Tuning a helical minibinder against LafD

The site on LafD from Enterovibrio is a long helical surface where aromatic and aliphatic side chains lie among charged and polar ones. A binder has to cover the greasy parts without stripping water from polar groups it cannot pair with. Here, an 82-residue minibinder lays two helices along that surface.

Target sequence, possibly one domain of the protein: MVNTHSYAANQIKALSKHIHHAANAEDWDALKRLDLQVRKFLESHPEYLSSSALSQEMAQLKHVYQNAFSQLKNNIAKMEVELNDMQAQQERAKAYQMAMTMEYAW

Starting binder: MSEEEMSEEERILEKIKKKRKELKKRLKILKKLARIISVFSKAEGGDESEEAEEEIDNIVLRRAALDEAIEEQEEELKKKKK

Predicted starting complex, target first:
């Protein structure tokens, strides 16, 4: 009794596995490519979103997407901290440069 | 001596601009993920896409502030170089 839903379920499981691995590896380019594949898959099969036969696999894909979103969000937050630190370094460098070039104005 | 050398300010600014470019790229990917999450939320009748959109809006606001700070620093460096 292997049918069309069995093929679809395997496709969804494979997408979920690859997205999970890409997010954990912080391979954001791979995640971008996998997202395009998911988008095309859902556009070709809009009925899968409401299929009771695929509900478990679709819930897993949703969960993996939510996890990937959270991981990328945290990665962006880390970059924002790094940018803030670099801006503080910039301000210190600016202040030092002004002190070094400033003439005495007593 | 310091006139022929890229200043520490300029070096730091270039590093900031590179990191901002990468952040912009990752934010685009984050928006793409949010769109798929929205598709799932609409099919279920849930509110989960609203939370993802709110988080992205906060990042965009913080990025705009960073962009303004970088533009100000670039203008200042241009005045120094003449």
């Amino acid at each position: 009794m292997v049918n069309t839903h069995s093929y679809a379920a395997n496709q969804i499981k494979a997408l979920s596995k690859h997205i999970h691995h890409a997010a954990n590896a912080e391979d954001w380019d791979a995640l971008k490519r996998l997202d395009l594949q998911v988008r095309k898959f859902l556009e070709s099969h809009p009925e899968y979103l409401s299929s009771s036969a695929l509900s478990q696999e679709m819930a897993q894909l949703k969960h993996v997407y939510q996890n990937a979103f959270s991981q990328l969000k945290n990665n962006i937050a880390k970059m924002e901290v790094e940018l803030n630190d670099m801006q503080a370094q910039q301000e210190r460098a600016k202040a030092y440069q002004m002190a070094m070039t400033m003439e005495y104005a007593w | 001596m310091s006139e022929e050398e890229m200043s520490e300010e300029e070096r730091i600014l270039e590093k900031i601009k590179k990191k901002r470019k990468e952040l912009k790229k990752r934010l685009k990917i984050l928006k793409k993920l949010a769109r798929i999450i929205s598709v799932f939320s609409k099919a279920e009748g849930g509110d989960e896409s609203e939370e993802a959109e709110e988080e992205i809006d906060n990042i965009v606001l913080r990025r705009a502030a960073l962009d303004e700070a970088i533009e100000e620093q670039e203008e200042e460096l241009k005045k120094k170089k003449k």

All structures and outcomes below come from a structural model, so treat them as likely predictions that no experiment has checked. Every substitution is in the binder, and each mutant is made from and compared with the best design so far.

1. E5I/N58R changes a loop residue and a helix 2 residue, neither in steady contact with LafD. The mutant comes out level with the start in the prediction. The new side chains find no lasting partner either, which probably explains the indifference.

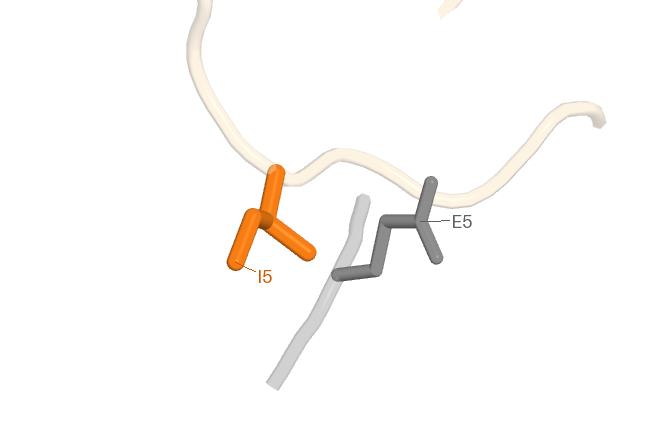
E5I, with the old side chain in gray and the new in orange; target residues, blue in other close-ups, are too distant to appear. Here and below, any dashes link polar atoms that lie close in one sampled model; the discussion ignores those that don't recur across predictions.

2. K15E reverses a charge on helix 1, where the lysine only grazes target M86. The prediction is essentially unchanged. Glutamate grazes the same methionine, suggesting that charge matters little at this fringe.

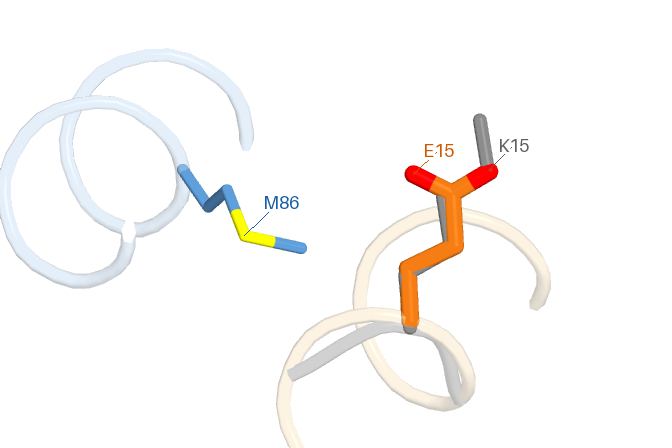
K15E beside target M86.

3. E8R replaces a helix 1 glutamate that rests against target A93. It finishes neither ahead nor behind, so the start remains the best design so far. Arginine makes no steady contact, which suggests that this touch on A93 is dispensable.

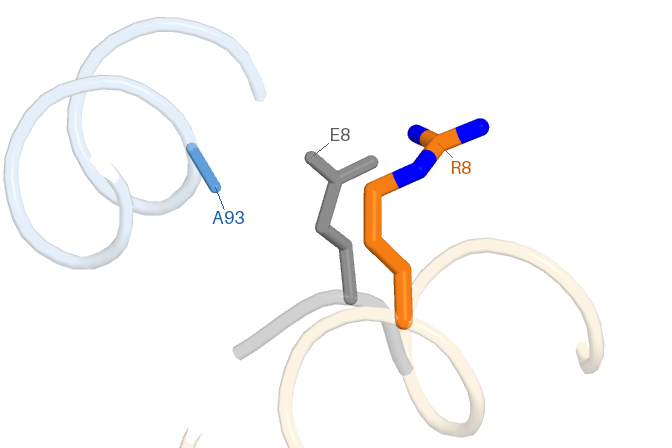
E8R near target A93.

4. A52M lengthens a helix 2 alanine that sits against target F69. This mutant comes out ahead in the prediction and becomes the best design so far. Methionine keeps the contact, and binder A34 on helix 1 now meets F69 too. A longer, flexible, nonpolar side chain probably helps the two helices enclose the ring more completely.

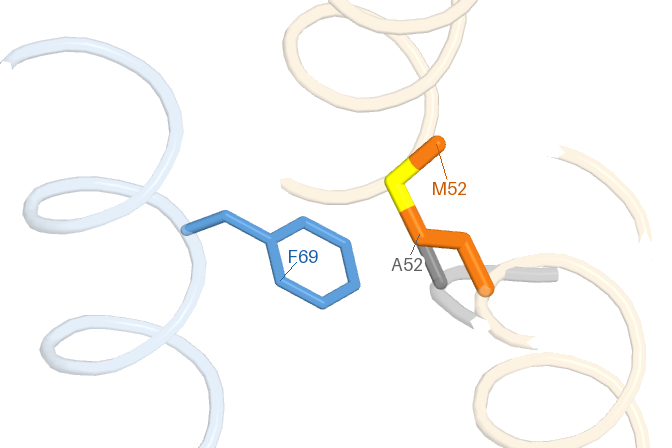
A52M next to target F69.

5. R26Y/K32M alters two helix 1 residues. Binder R26 lies against target W28, L72, I76 and M79 and hydrogen-bonds to N75, while binder K32 just brushes target K32 and D35. The result is a predicted tie, and neither substitution is kept. Tyrosine retains the nonpolar contacts but loses the hydrogen bond, and methionine settles against target K32 and D35. The effects may be small or may cancel.

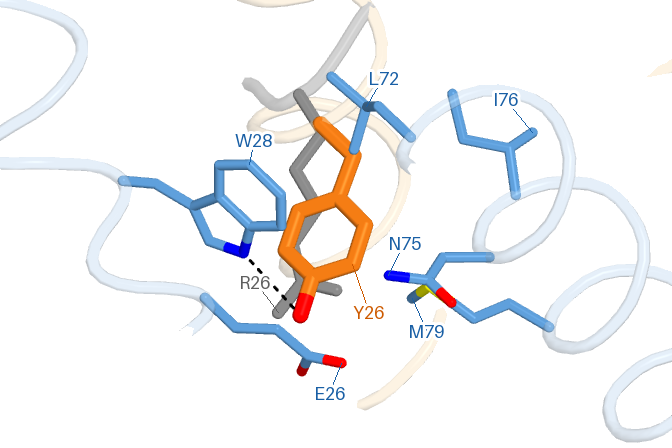
R26Y among target E26, W28, L72, N75, I76 and M79.

6. I37F puts an aromatic ring on helix 1 where isoleucine touches target Y65, Q66 and F69. The mutant falls behind in the prediction. Phenylalanine keeps Y65 and Q66 but loses F69, and nearby binder residues I36, F40 and A43 lose target R39, M58 and L49, respectively. The rigid ring probably fits this space poorly and disturbs its neighbors.

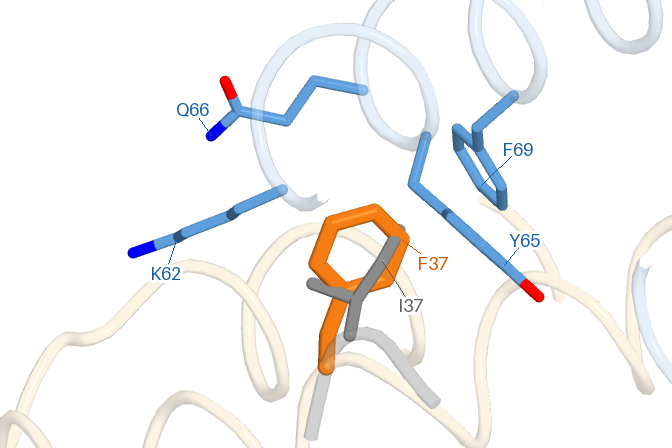
I37F with target K62, Y65, Q66 and F69.

7. L30H swaps in histidine for a helix 1 leucine surrounded by target F69, L72, K73 and I76. The prediction puts it behind the best design so far. Histidine reaches the same residues and even hydrogen-bonds to the backbone of F69. That bond likely fails to repay the cost of burying a polar ring in mostly hydrocarbon surroundings.

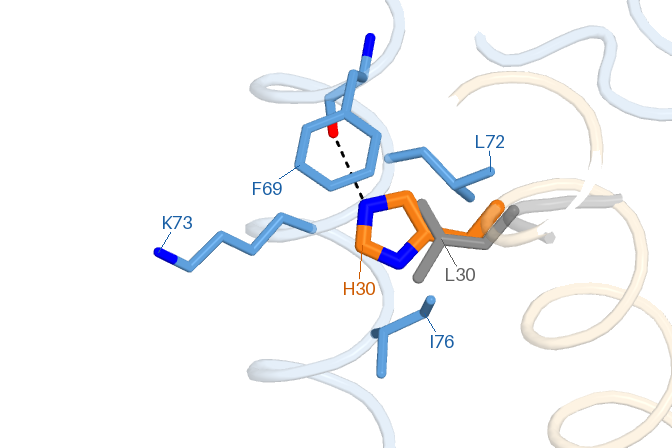
L30H amid target F69, L72, K73 and I76.

8. L27V/I29Q changes a helix 1 leucine that scarcely reaches target I76 and an isoleucine that contacts target W28, K32 and L72. Together they come out level and are not carried forward. Valine makes fuller contact with I76, while glutamine keeps L72 and hydrogen-bonds to the backbone of W28. Binder position 29 seems able to trade some packing for a polar interaction, at least in this pairing.

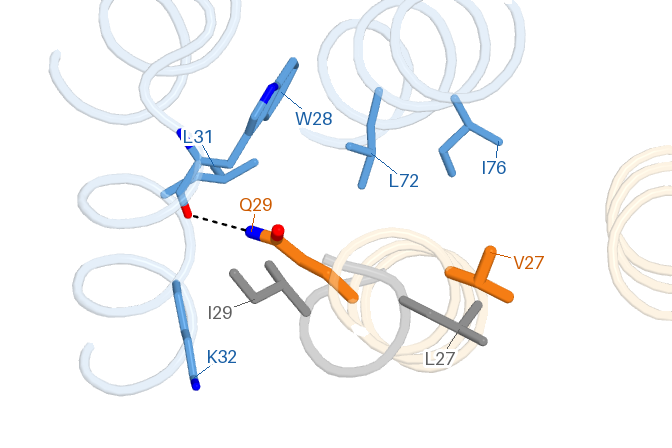
L27V/I29Q with target W28, L31, K32, L72 and I76.

9. E44W replaces the glutamate near the end of helix 1 that leans on target K62 and forms a salt bridge with it. This mutant comes out far behind in the prediction. Tryptophan touches target M58, L61, K62 and Y65, but the salt bridge is gone and the binder sits differently on LafD. The lost charge pair, the added bulk or both may be responsible.

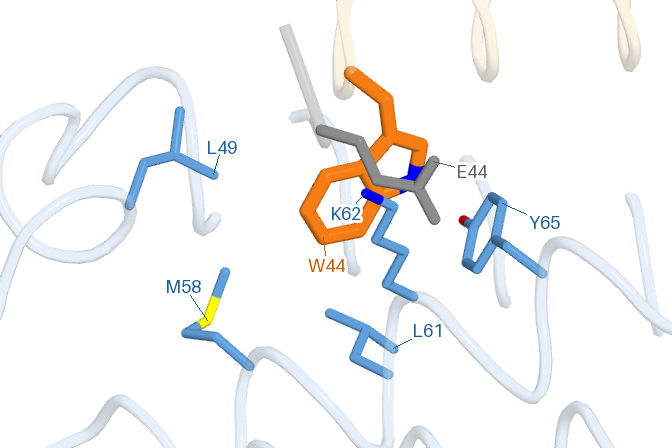
E44W with target L49, M58, L61, K62 and Y65, the old binder overlaid on the new pose.

10. I29V/E76M trims the isoleucine touching target W28, K32 and L72 and removes a helix 2 salt bridge to target K94. The predicted standing hardly moves. Valine contacts target L31, K32 and L72, and methionine only skims K94. This outlying salt bridge appears to contribute little, although its loss is not tested alone.

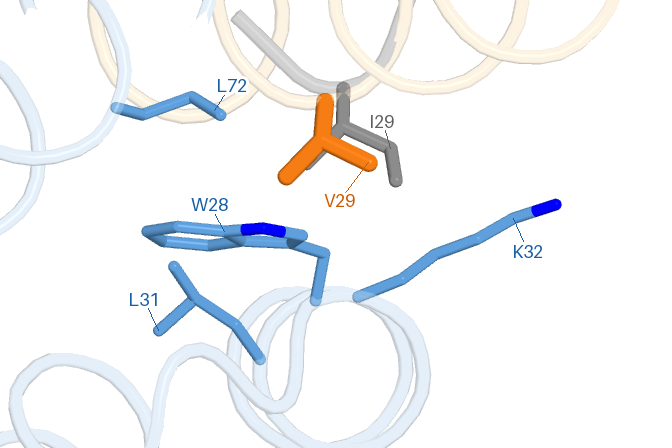
I29V beside target W28, L31, K32 and L72.

11. R26Y, now by itself, replaces the arginine that spans target W28, L72, I76 and M79 and bonds to N75. It draws level with the best design so far. Tyrosine covers the same nonpolar residues without the hydrogen bond, so the arginine may serve mainly as a packing surface that a ring can also supply.

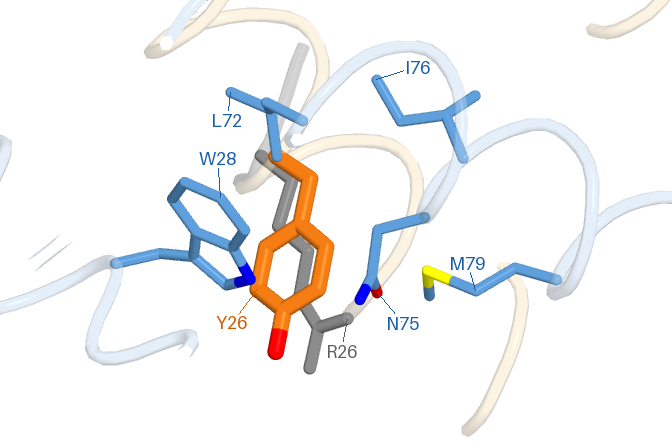
R26Y with target W28, L72, N75, I76 and M79.

12. I29T places a smaller, polar side chain where isoleucine meets target W28, K32 and L72. No real difference emerges in the prediction. Threonine keeps K32 and L72 but lets go of W28. Taken with the glutamine and valine mutants, this suggests that position 29 need not lie against that tryptophan's side chain.

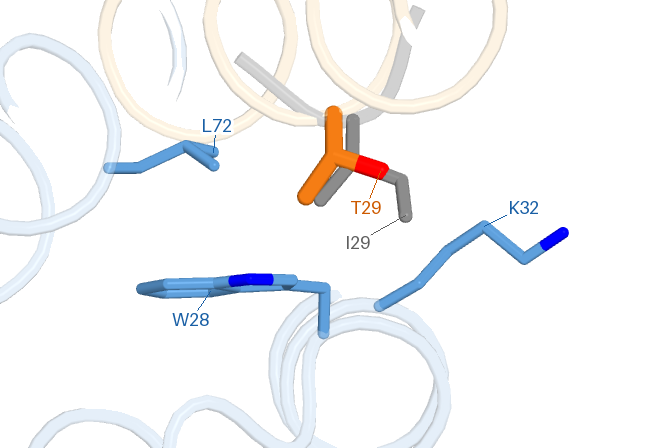
I29T near target W28, K32 and L72.

13. E9R/L23K adds positive charge to helix 1. Binder E9 touches target A93 and K94 and makes a backbone hydrogen bond with Q90, while binder L23 contacts target M79. The mutant ends up even, leaving A52M the only substitution retained so far. Arginine adds a hydrogen bond to target Q97, and lysine reaches target I76 and forms a salt bridge with E80. These polar gains may only just offset the interactions with water that they replace.

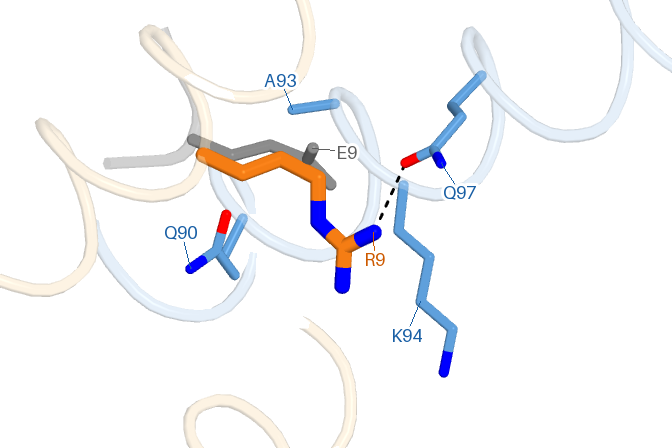
E9R alongside target Q90, A93, K94 and Q97.

14. R20Q/V39W changes a helix 1 arginine that lightly brushes target L83 and a valine that rests on target L49. The pair comes out ahead in the prediction and joins A52M in the best design so far. Glutamine remains marginal, whereas tryptophan spreads across target L42, E43 and L49, and binder I36 picks up target V38. Wider coverage of this largely nonpolar patch is the likeliest explanation, but neither substitution is tested separately.

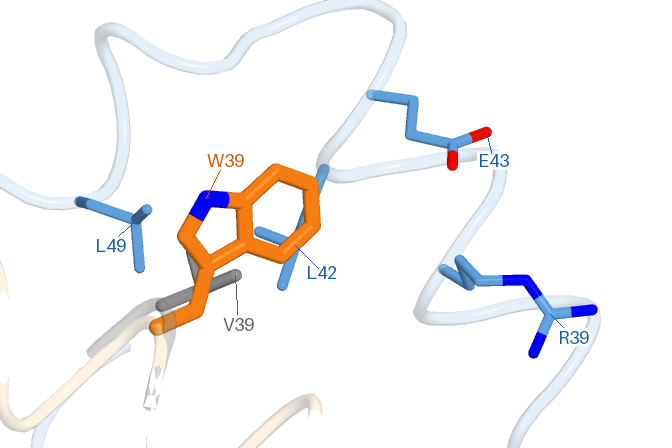
V39W with target R39, L42, E43 and L49.

15. K19F replaces a helix 1 lysine that runs along target E82, L83 and M86 and pairs with the charge of E82. The comparison is a draw, and lysine stays. Phenylalanine keeps those neighbors and adds target M79, so extra nonpolar contact may compensate for the missing salt bridge.

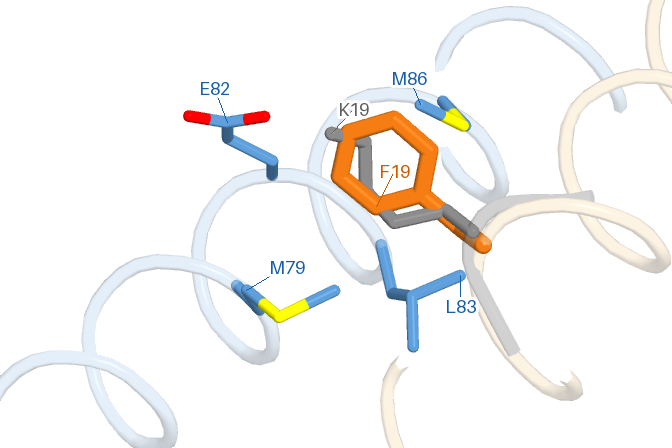
K19F among target M79, E82, L83 and M86.

16. I16D/I36R puts charges in place of two helix 1 isoleucines. The first contacts target L83, M86 and Q87, and the second target V38, R39, L42 and Y65. In the prediction, this mutant lands behind. Aspartate sits against the nonpolar L83 and M86. Arginine gains a salt bridge to target D35, but loses V38 and L42 and comes close to the like charge of R39. Charge burial and repulsion are both plausible costs, and the blame cannot be assigned to one substitution.

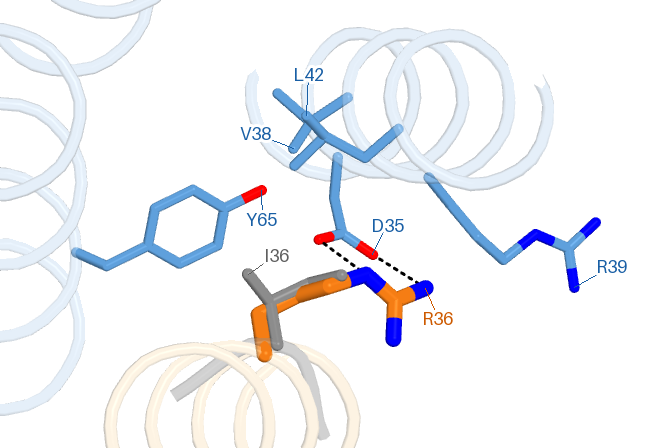
I36R with target D35, V38, R39, L42 and Y65.

17. E8R/E48T changes a glutamate that now only grazes target A93, plus a helix 2 glutamate with a salt bridge to target K62 and a hydrogen bond to Q66. The mutant comes out level and is not kept. Arginine rests on A93, while threonine has no steady partner. Binder E44 may be enough to satisfy K62.

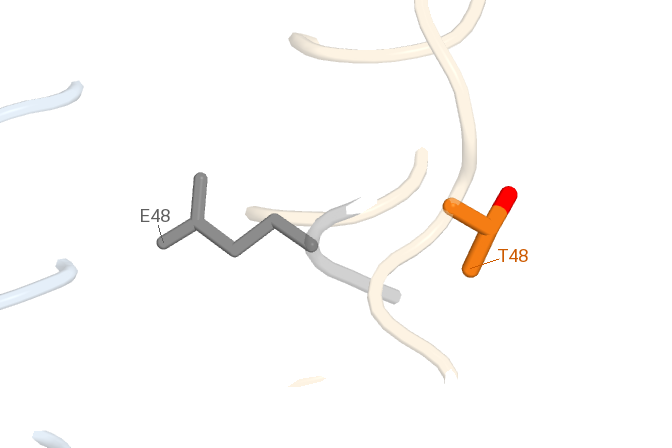
E48T, with the old binder overlaid on the new pose and no target residue near enough to draw.

The best design overall is A52M/R20Q/V39W, which comes out far ahead of the start in the prediction and has a confidently modelled interface.

Final binder: MSEEEMSEEERILEKIKKKQKELKKRLKILKKLARIISWFSKAEGGDESEEMEEEIDNIVLRRAALDEAIEEQEEELKKKKK

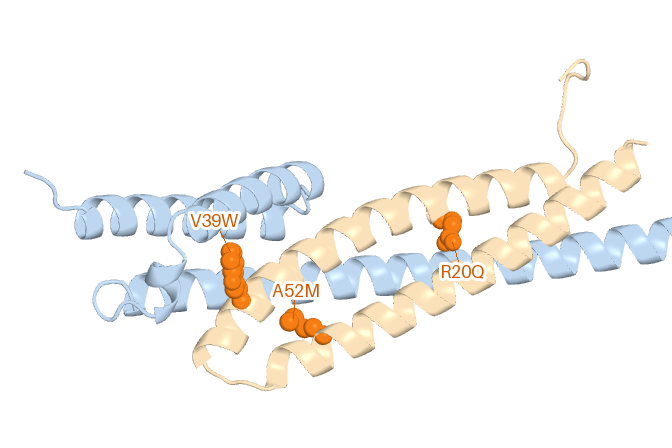
The final complex, with LafD in pale blue, the binder in pale orange and the side chains from A52M/R20Q/V39W as orange spheres.

For this target, the predictions favor a nonpolar stripe along binder helix 1, formed by I16, L30, L33, I36, I37 and F40, although L33 and F40 are implicated by their contacts alone. Leucine suits position 30 and isoleucine position 37, both beside target F69, and methionine at 52 is preferred to alanine against the same ring. Tryptophan at binder position 39, tested only alongside R20Q, appears to suit target L42 and L49. Binder position 44 is best left as a glutamate facing target K62.

The predictions disfavor histidine at binder position 30, bulky aromatics at 37 or 44, and charges at 16 and 36 together. Positions 8, 15, 19, 26 and 29 tolerate the replacements tried, and extra hydrogen bonds or salt bridges bring no evident gain. What the model appears to reward is broader nonpolar coverage that leaves the existing fit intact.